Minibinder design against a Monodopsidaceae thioredoxin

Target, thioredoxin from Monodopsidaceae: MSIRLICTHSIVGAGCSSSTMMMCITRPIRLAAFTKRASGRTFAAAAAEAEDKVVLAKDFKAFSDETTVNERVVAYFTASWCPPCRTISPVFSTLSSKYSDVKFLKIDVDANEEAASKSNIRTIPAFHFYRKGKLVGTFAGADEKKLTEGIEDLEGRP

Starting binder, 63 residues: DEKKIKKLAKKKEKEMKKLLKKNKGNKEVVYEKLYLFYKDLKKYGSKKETIEYMRYIINNVLQ

Here is the predicted structure of the unmutated complex.
Amino acid sequence: MSIRLICTHSIVGAGCSSSTMMMCITRPIRLAAFTKRASGRTFAAAAAEAEDKVVLAKDFKAFSDETTVNERVVAYFTASWCPPCRTISPVFSTLSSKYSDVKFLKIDVDANEEAASKSNIRTIPAFHFYRKGKLVGTFAGADEKKLTEGIEDLEGRP
Amino acid sequence: DEKKIKKLAKKKEKEMKKLLKKNKGNKEVVYEKLYLFYKDLKKYGSKKETIEYMRYIINNVLQ
Repeated sequence: MSIRLICTHSIVGAGCSSSTMMMCITRPIRLAAFTKRASGRTFAAAAAEAEDKVVLAKDFKAFSDETTVNERVVAYFTASWCPPCRTISPVFSTLSSKYSDVKFLKIDVDANEEAASKSNIRTIPAFHFYRKGKLVGTFAGADEKKLTEGIEDLEGRP
Repeated sequence: DEKKIKKLAKKKEKEMKKLLKKNKGNKEVVYEKLYLFYKDLKKYGSKKETIEYMRYIINNVLQ
């Protein structure tokens, strides 16, 4: 098994004769690939930290600090068992890279029950918008349009 | 209490299936209740048990 930490690009040209079957499929997750031995934080773990700017608020103190210290915050309440959350989570992640002046917080209601309770969460996914430590808007549901609009409203003055 | 959380989980599963049927398969009505069901189960079990039962219920109801 070759040790390729990075997904190999599609290698055109080599397909003629010998290792043709190595095209694309070598990744199983490709194929075998993924990764060998020291595959630890290759894709999955690193992608979360390298690609987006979502911060996990692990407890209430972290949640409270982030909403207080940052001028613009969107707080996303989620859980691992939540089907509609799986749909909106990638969108939240993508938006976090696009709107760098907004702090994107993720709160797992299983791990951070106090933050969910004190925010009066009734359904998930839920999105709370803070400006200068004050809650200025909320909505619930996996609605990309409302999420994007709420973030853009935060970027509006003041 | 393992027995109580199991009984409650079965009860909640039935309630969700009934709700889904009543609403012609509209999954949104179930999604709206999931967090409430989670909190009810949480009263009787550990975090891990509650998460497992939530996944079980969701798989059986929402497929």

The site on the target comprises loop residues Ser80, Trp81, Val109, Asp110 and Ile121 to Ile124, along with helical residues Pro83, Pro84, Glu113 and Ala116. The starting binder meets it with helices 2 and 3. All structures and binding outcomes here are computed, not measured. Each trial alters the incumbent, the best design so far, and changes are always in the binder.

1. Leu34 to Val with Tyr35 to Arg ranks far lower. In the incumbent, Tyr35 lies against target Val109, Ile121, Arg122 and Thr123, while Leu34 only grazes target Trp81 and Pro83. The variant has no reliable pose. Putting a positive charge in place of a ring beside the target's Arg122 is a plausible cause, though valine may contribute.

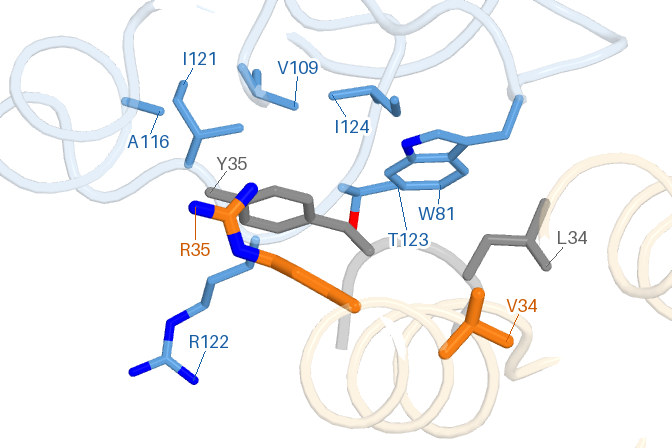
Tyr35 to Arg and Leu34 to Val near target Trp81, Val109 and Ile121 to Ile124, with old side chains gray, new ones orange and target residues blue. These views use one predicted model apiece and draw its polar contacts as dashes; the text goes by what most predictions agree on, which may be fewer bonds.

2. Glu32 to Asn with Leu34 to Met leaves predicted affinity about level. Position 32 stays at the fringe of target Arg122 and Thr123. The longer methionine settles against target Trp81, Cys82, Pro83 and Pro84, but binder Tyr38 loses its hydrogen bond to target Glu113. These effects may cancel, and neither change is kept.

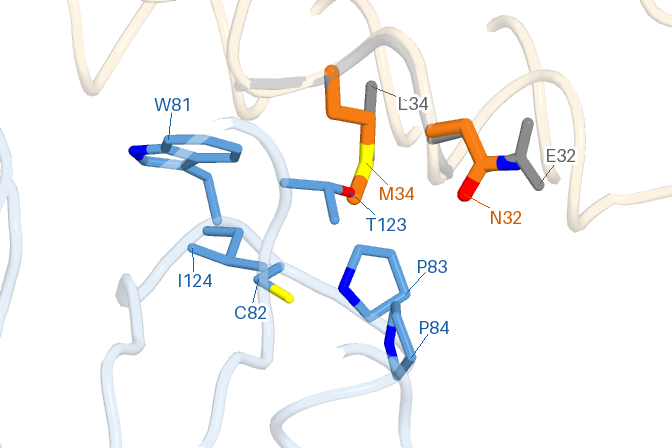
Leu34 to Met and Glu32 to Asn, with target Trp81 to Pro84, Thr123 and Ile124.

3. Met54 to Phe with Ile58 to Val is predicted to diminish binding sharply. Both original helix 3 residues rest on target Trp81, and Ile58 also reaches target Pro83. The variant cannot be placed with confidence. A rigid ring may fit poorly where flexible methionine sat, but this trial does not separate the changes.

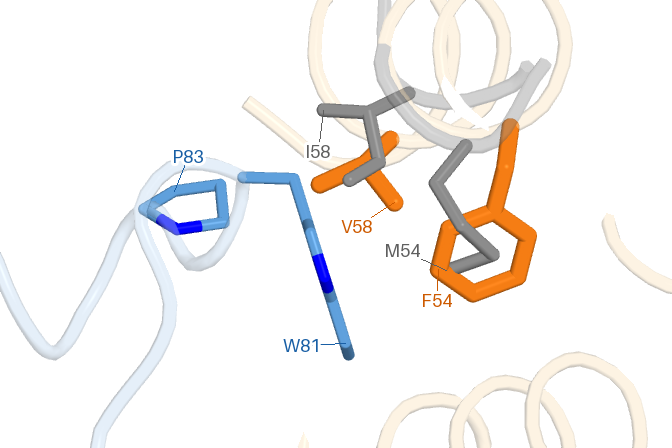
Ile58 to Val and Met54 to Phe beside target Trp81 and Pro83.

4. Glu32 to Asp with Met54 to Glu is expected to give a much weaker binder. No dependable pose emerges. Glu32 has little contact to lose, so the likelier cause is position 54, where a carboxylate replaces nonpolar packing against the target's Trp81.

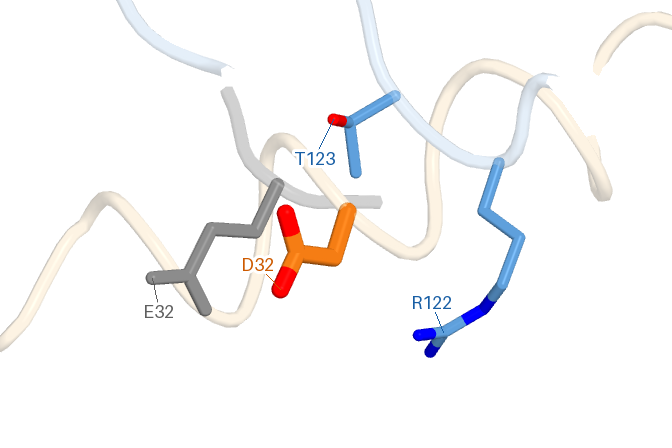
Glu32 to Asp near target Arg122 and Thr123.

5. Lys22 to Glu with Lys47 to Ser ranks higher. Position 22, in helix 1, has no lasting target contact either way. Lys47 leans on target Asp110 and hydrogen-bonds to its backbone, whereas serine only brushes target Asp110 and Glu113. Binder Tyr35 gains contact with target Ile124, hinting at a small shift in seating, but the contacts do not clearly explain the gain. Both changes enter the incumbent.

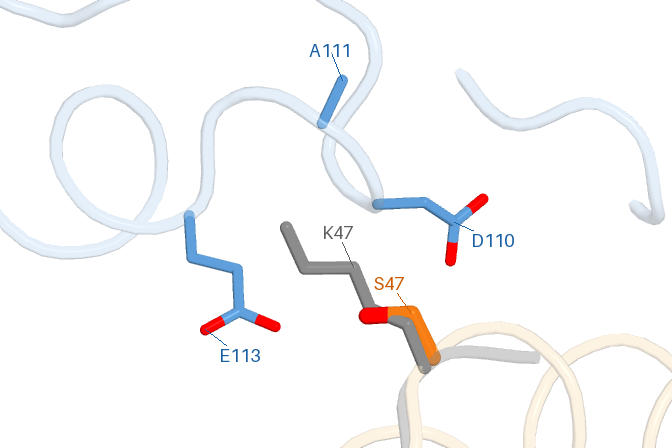
Lys47 to Ser beside target Asp110, Ala111 and Glu113.

6. Asp1 to Asn with Lys48 to Glu makes no appreciable difference to predicted binding. Neither the terminal residue nor position 48 in helix 3 engages the target consistently, before or after. The incumbent stays.

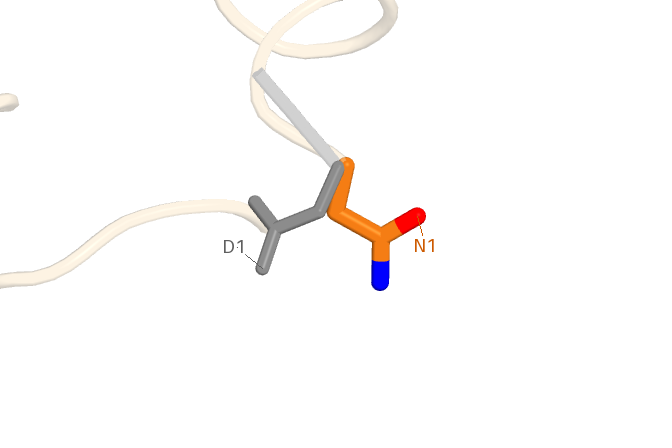
Asp1 to Asn, with no target residue close enough to draw.

7. Lys42 to Arg is predicted to boost binding. This helix 2 position keeps its salt bridge to target Glu113, and binder Ser47 now hydrogen-bonds to the backbone of target Asp110. Arginine's broad, flat guanidinium group may hold the carboxylate in a better geometry. The change, tested alone, is carried forward.

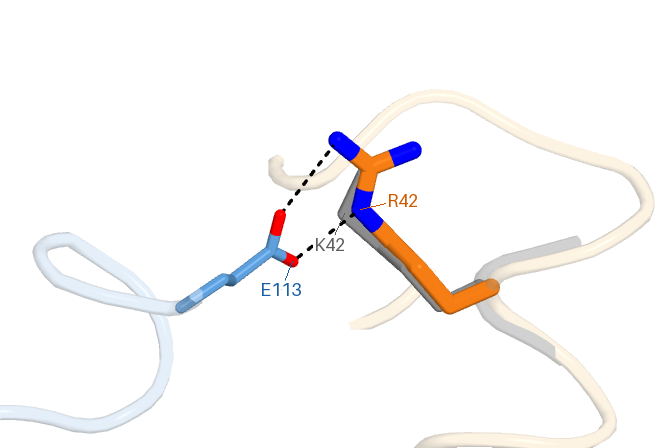
Lys42 to Arg opposite target Glu113.

8. With Glu32 to Lys and Tyr38 to Lys, predicted affinity rises. Tyr38 packs against target Trp81 and Asp110 and hydrogen-bonds to target Asp110 and Glu113. Lysine retains the Trp81 contact, forms salt bridges with both acids and hydrogen-bonds to the backbone of target Val109. Position 32 gives up a backbone hydrogen bond to target Thr123 and remains peripheral. Charge pairing at 38 is the likelier explanation, although it is not isolated. Both changes are kept.

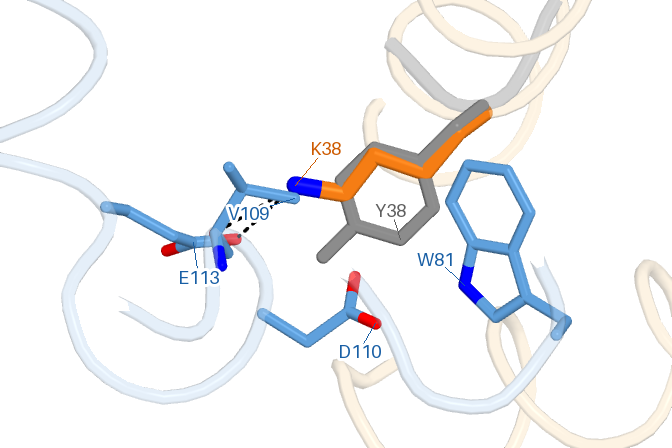
Tyr38 to Lys among target Trp81, Val109, Asp110 and Glu113.

9. Lys14 to Arg with Arg55 to Glu is expected to reduce affinity greatly. Lys14 has no stable target contact, while Arg55 hydrogen-bonds to target Ser80 and lies along target Trp81. Losing those interactions could matter, but the variant's pose is too uncertain to tell. The incumbent stands.

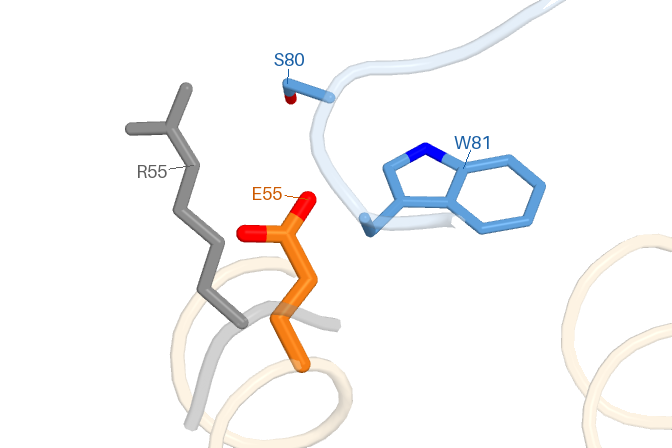
Arg55 to Glu next to target Ser80 and Trp81.

10. Ile58 to Val, on its own, ranks about the same. The shorter side chain keeps target Pro83 but leaves target Trp81, as does binder Ile51. This tolerance points to Phe54, or the combination, as the problem in trial 3. Ile58 is retained.

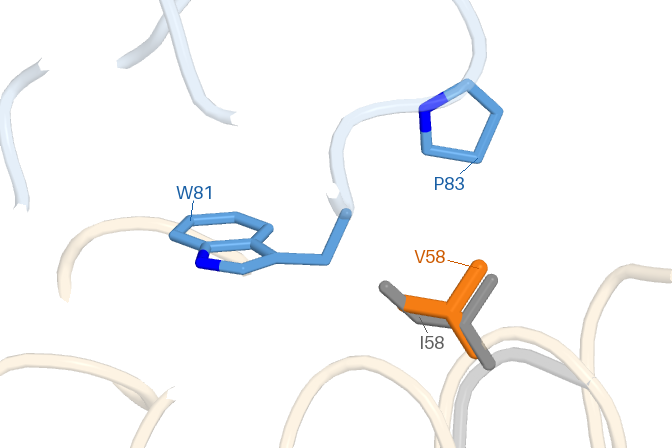
Ile58 to Val beside target Trp81 and Pro83.

11. With Leu62 to Tyr, predicted affinity falls steeply. Leu62, near the end of helix 3, only skims target Pro83, and the variant has no trustworthy pose. So slight a contact does not explain the loss. The larger ring may crowd the interface or disturb the binder's own packing.

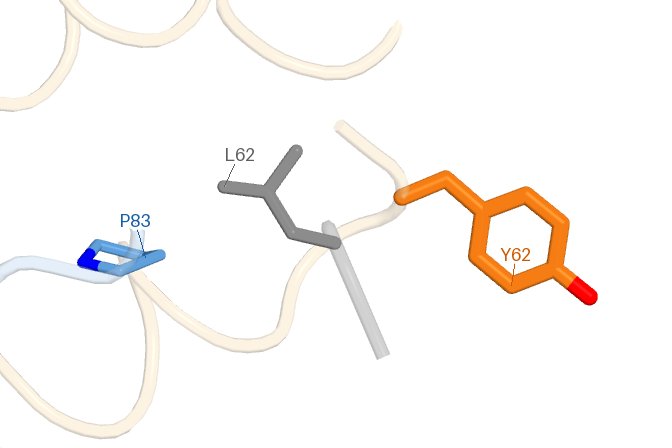
Leu62 to Tyr near target Pro83, overlaid on the incumbent's pose.

12. Tyr31 to Arg with Arg55 to Lys ranks far lower. Tyr31 covers target Pro83 and Pro84, a favorable pairing of aromatic and proline rings that arginine would probably reproduce poorly. Arg55's contacts with target Ser80 and Trp81 are also at stake. With no reliable pose, the cost cannot be divided between the changes.

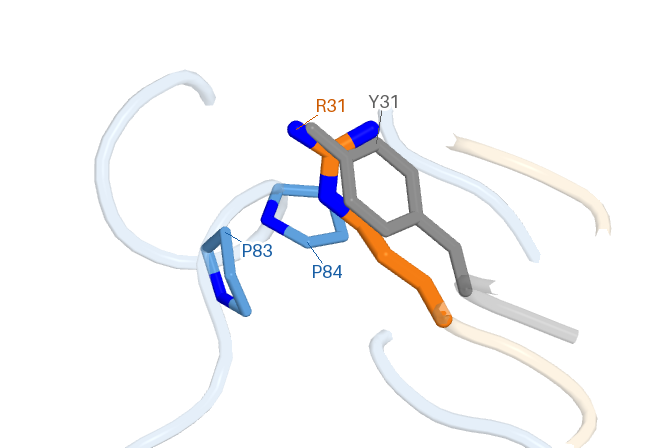
Tyr31 to Arg against target Pro83 and Pro84, overlaid on the incumbent's pose.

13. Ser47 to Arg with Arg55 to Glu leaves expected affinity essentially unchanged. Arg47 keeps the hydrogen bond to the target's Asp110 backbone, packs against target Asp110 and Ala111, and forms a salt bridge with target Glu113. Glu55 nearly loses touch with target Ser80 and Trp81, and binder Ile51 slips off Trp81. Gains at 47 may offset these losses. Glu55 can evidently be accommodated in some settings, but neither change is kept.

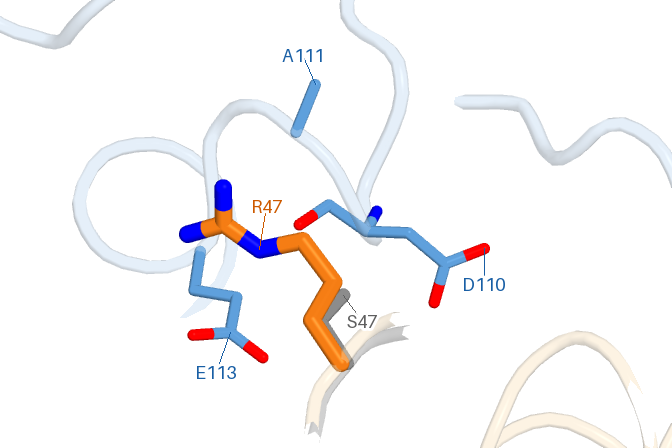
Ser47 to Arg beside target Asp110, Ala111 and Glu113.

14. Ile5 to Leu with Lys14 to Arg ranks level with the incumbent, which stays. Neither helix 1 position holds a contact with the target, though binder Arg55 stops packing against target Trp81. Since Arg14 is tolerated here, trial 9 more probably reflects an uncompensated Glu55 or that particular pairing.

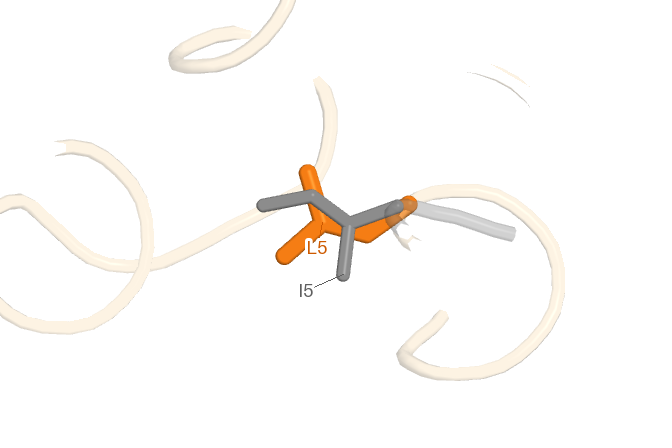
Ile5 to Leu, with no target residue within drawing range.

15. Lys38 to Tyr with Arg55 to Asp is predicted to diminish binding. The restored tyrosine offers neutral hydrogen bonds to target Asp110 and Glu113 in place of salt bridges, and the bond to the target's Val109 backbone disappears. Asp55 loses target Ser80 and only grazes target Trp81 and Arg86. Binder Ser47 also loses its hydrogen bond. The result fits a preference for positive charge at 38, but either change could be responsible.

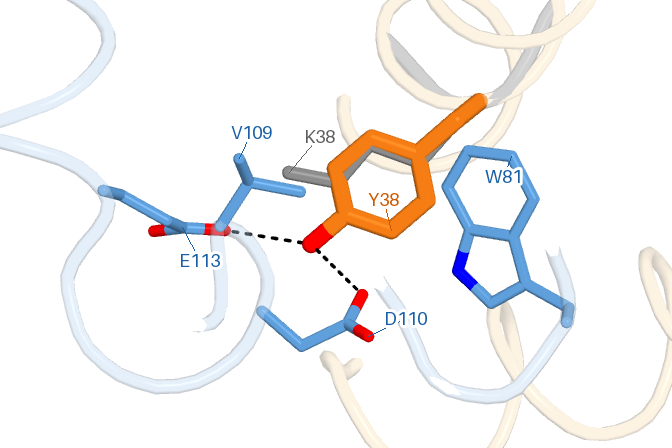
Lys38 to Tyr among target Trp81, Val109, Asp110 and Glu113.

16. Leu34 to Ile with Ile51 to Leu is expected to make a far weaker binder. In the incumbent, both residues press on target Trp81, and Ile51 also meets target Asp110. The variant yields no credible pose. These swaps preserve size and hydrophobicity, so branching may matter, either around the tryptophan or within the binder's core.

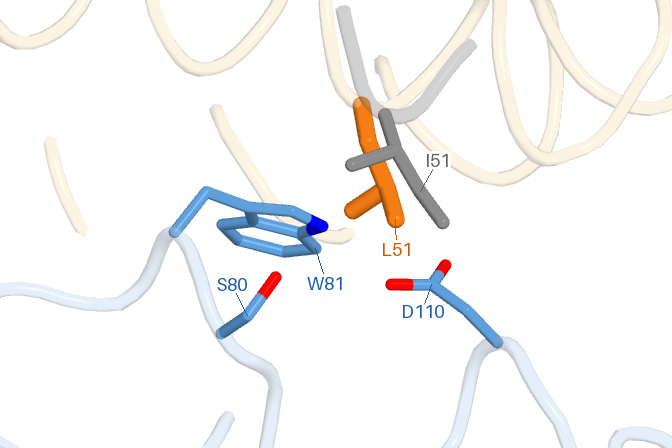
Ile51 to Leu near target Ser80, Trp81 and Asp110, overlaid on the incumbent's pose.

The best design comes from trial 8 and carries Lys22 to Glu, Glu32 to Lys, Tyr38 to Lys, Lys42 to Arg and Lys47 to Ser. It ranks far higher than the start, and its interface is predicted with confidence.

Final binder: DEKKIKKLAKKKEKEMKKLLKENKGNKEVVYKKLYLFKKDLRKYGSSKETIEYMRYIINNVLQ

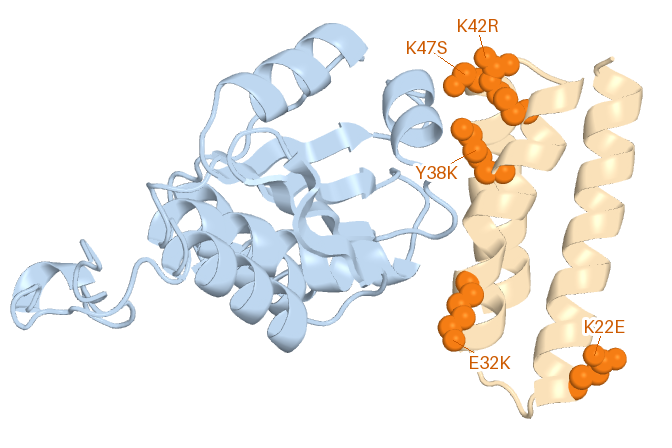
The final complex, with the target pale blue, the binder pale orange and side chains that differ from the start as orange spheres.

The predictions favor a close nonpolar fit around target Trp81, supplied by binder Leu34, Ile51, Met54 and Ile58, with Arg55 alongside bonding to target Ser80. They favor keeping binder Tyr31 over the target's prolines and Tyr35 against target Val109 and Ile121 to Ile124. The target's acidic Asp110 and Glu113 appear to want long, positive side chains, with lysine at binder position 38 and arginine at 42, while serine suffices at 47.

The clearest change to avoid is tyrosine at binder position 62. On the evidence of paired changes only, the predictions also disfavor arginine in place of Tyr31 or Tyr35, a ring or acid at 54, valine or isoleucine at 34, leucine at 51, and an acid at 55 without compensating contacts.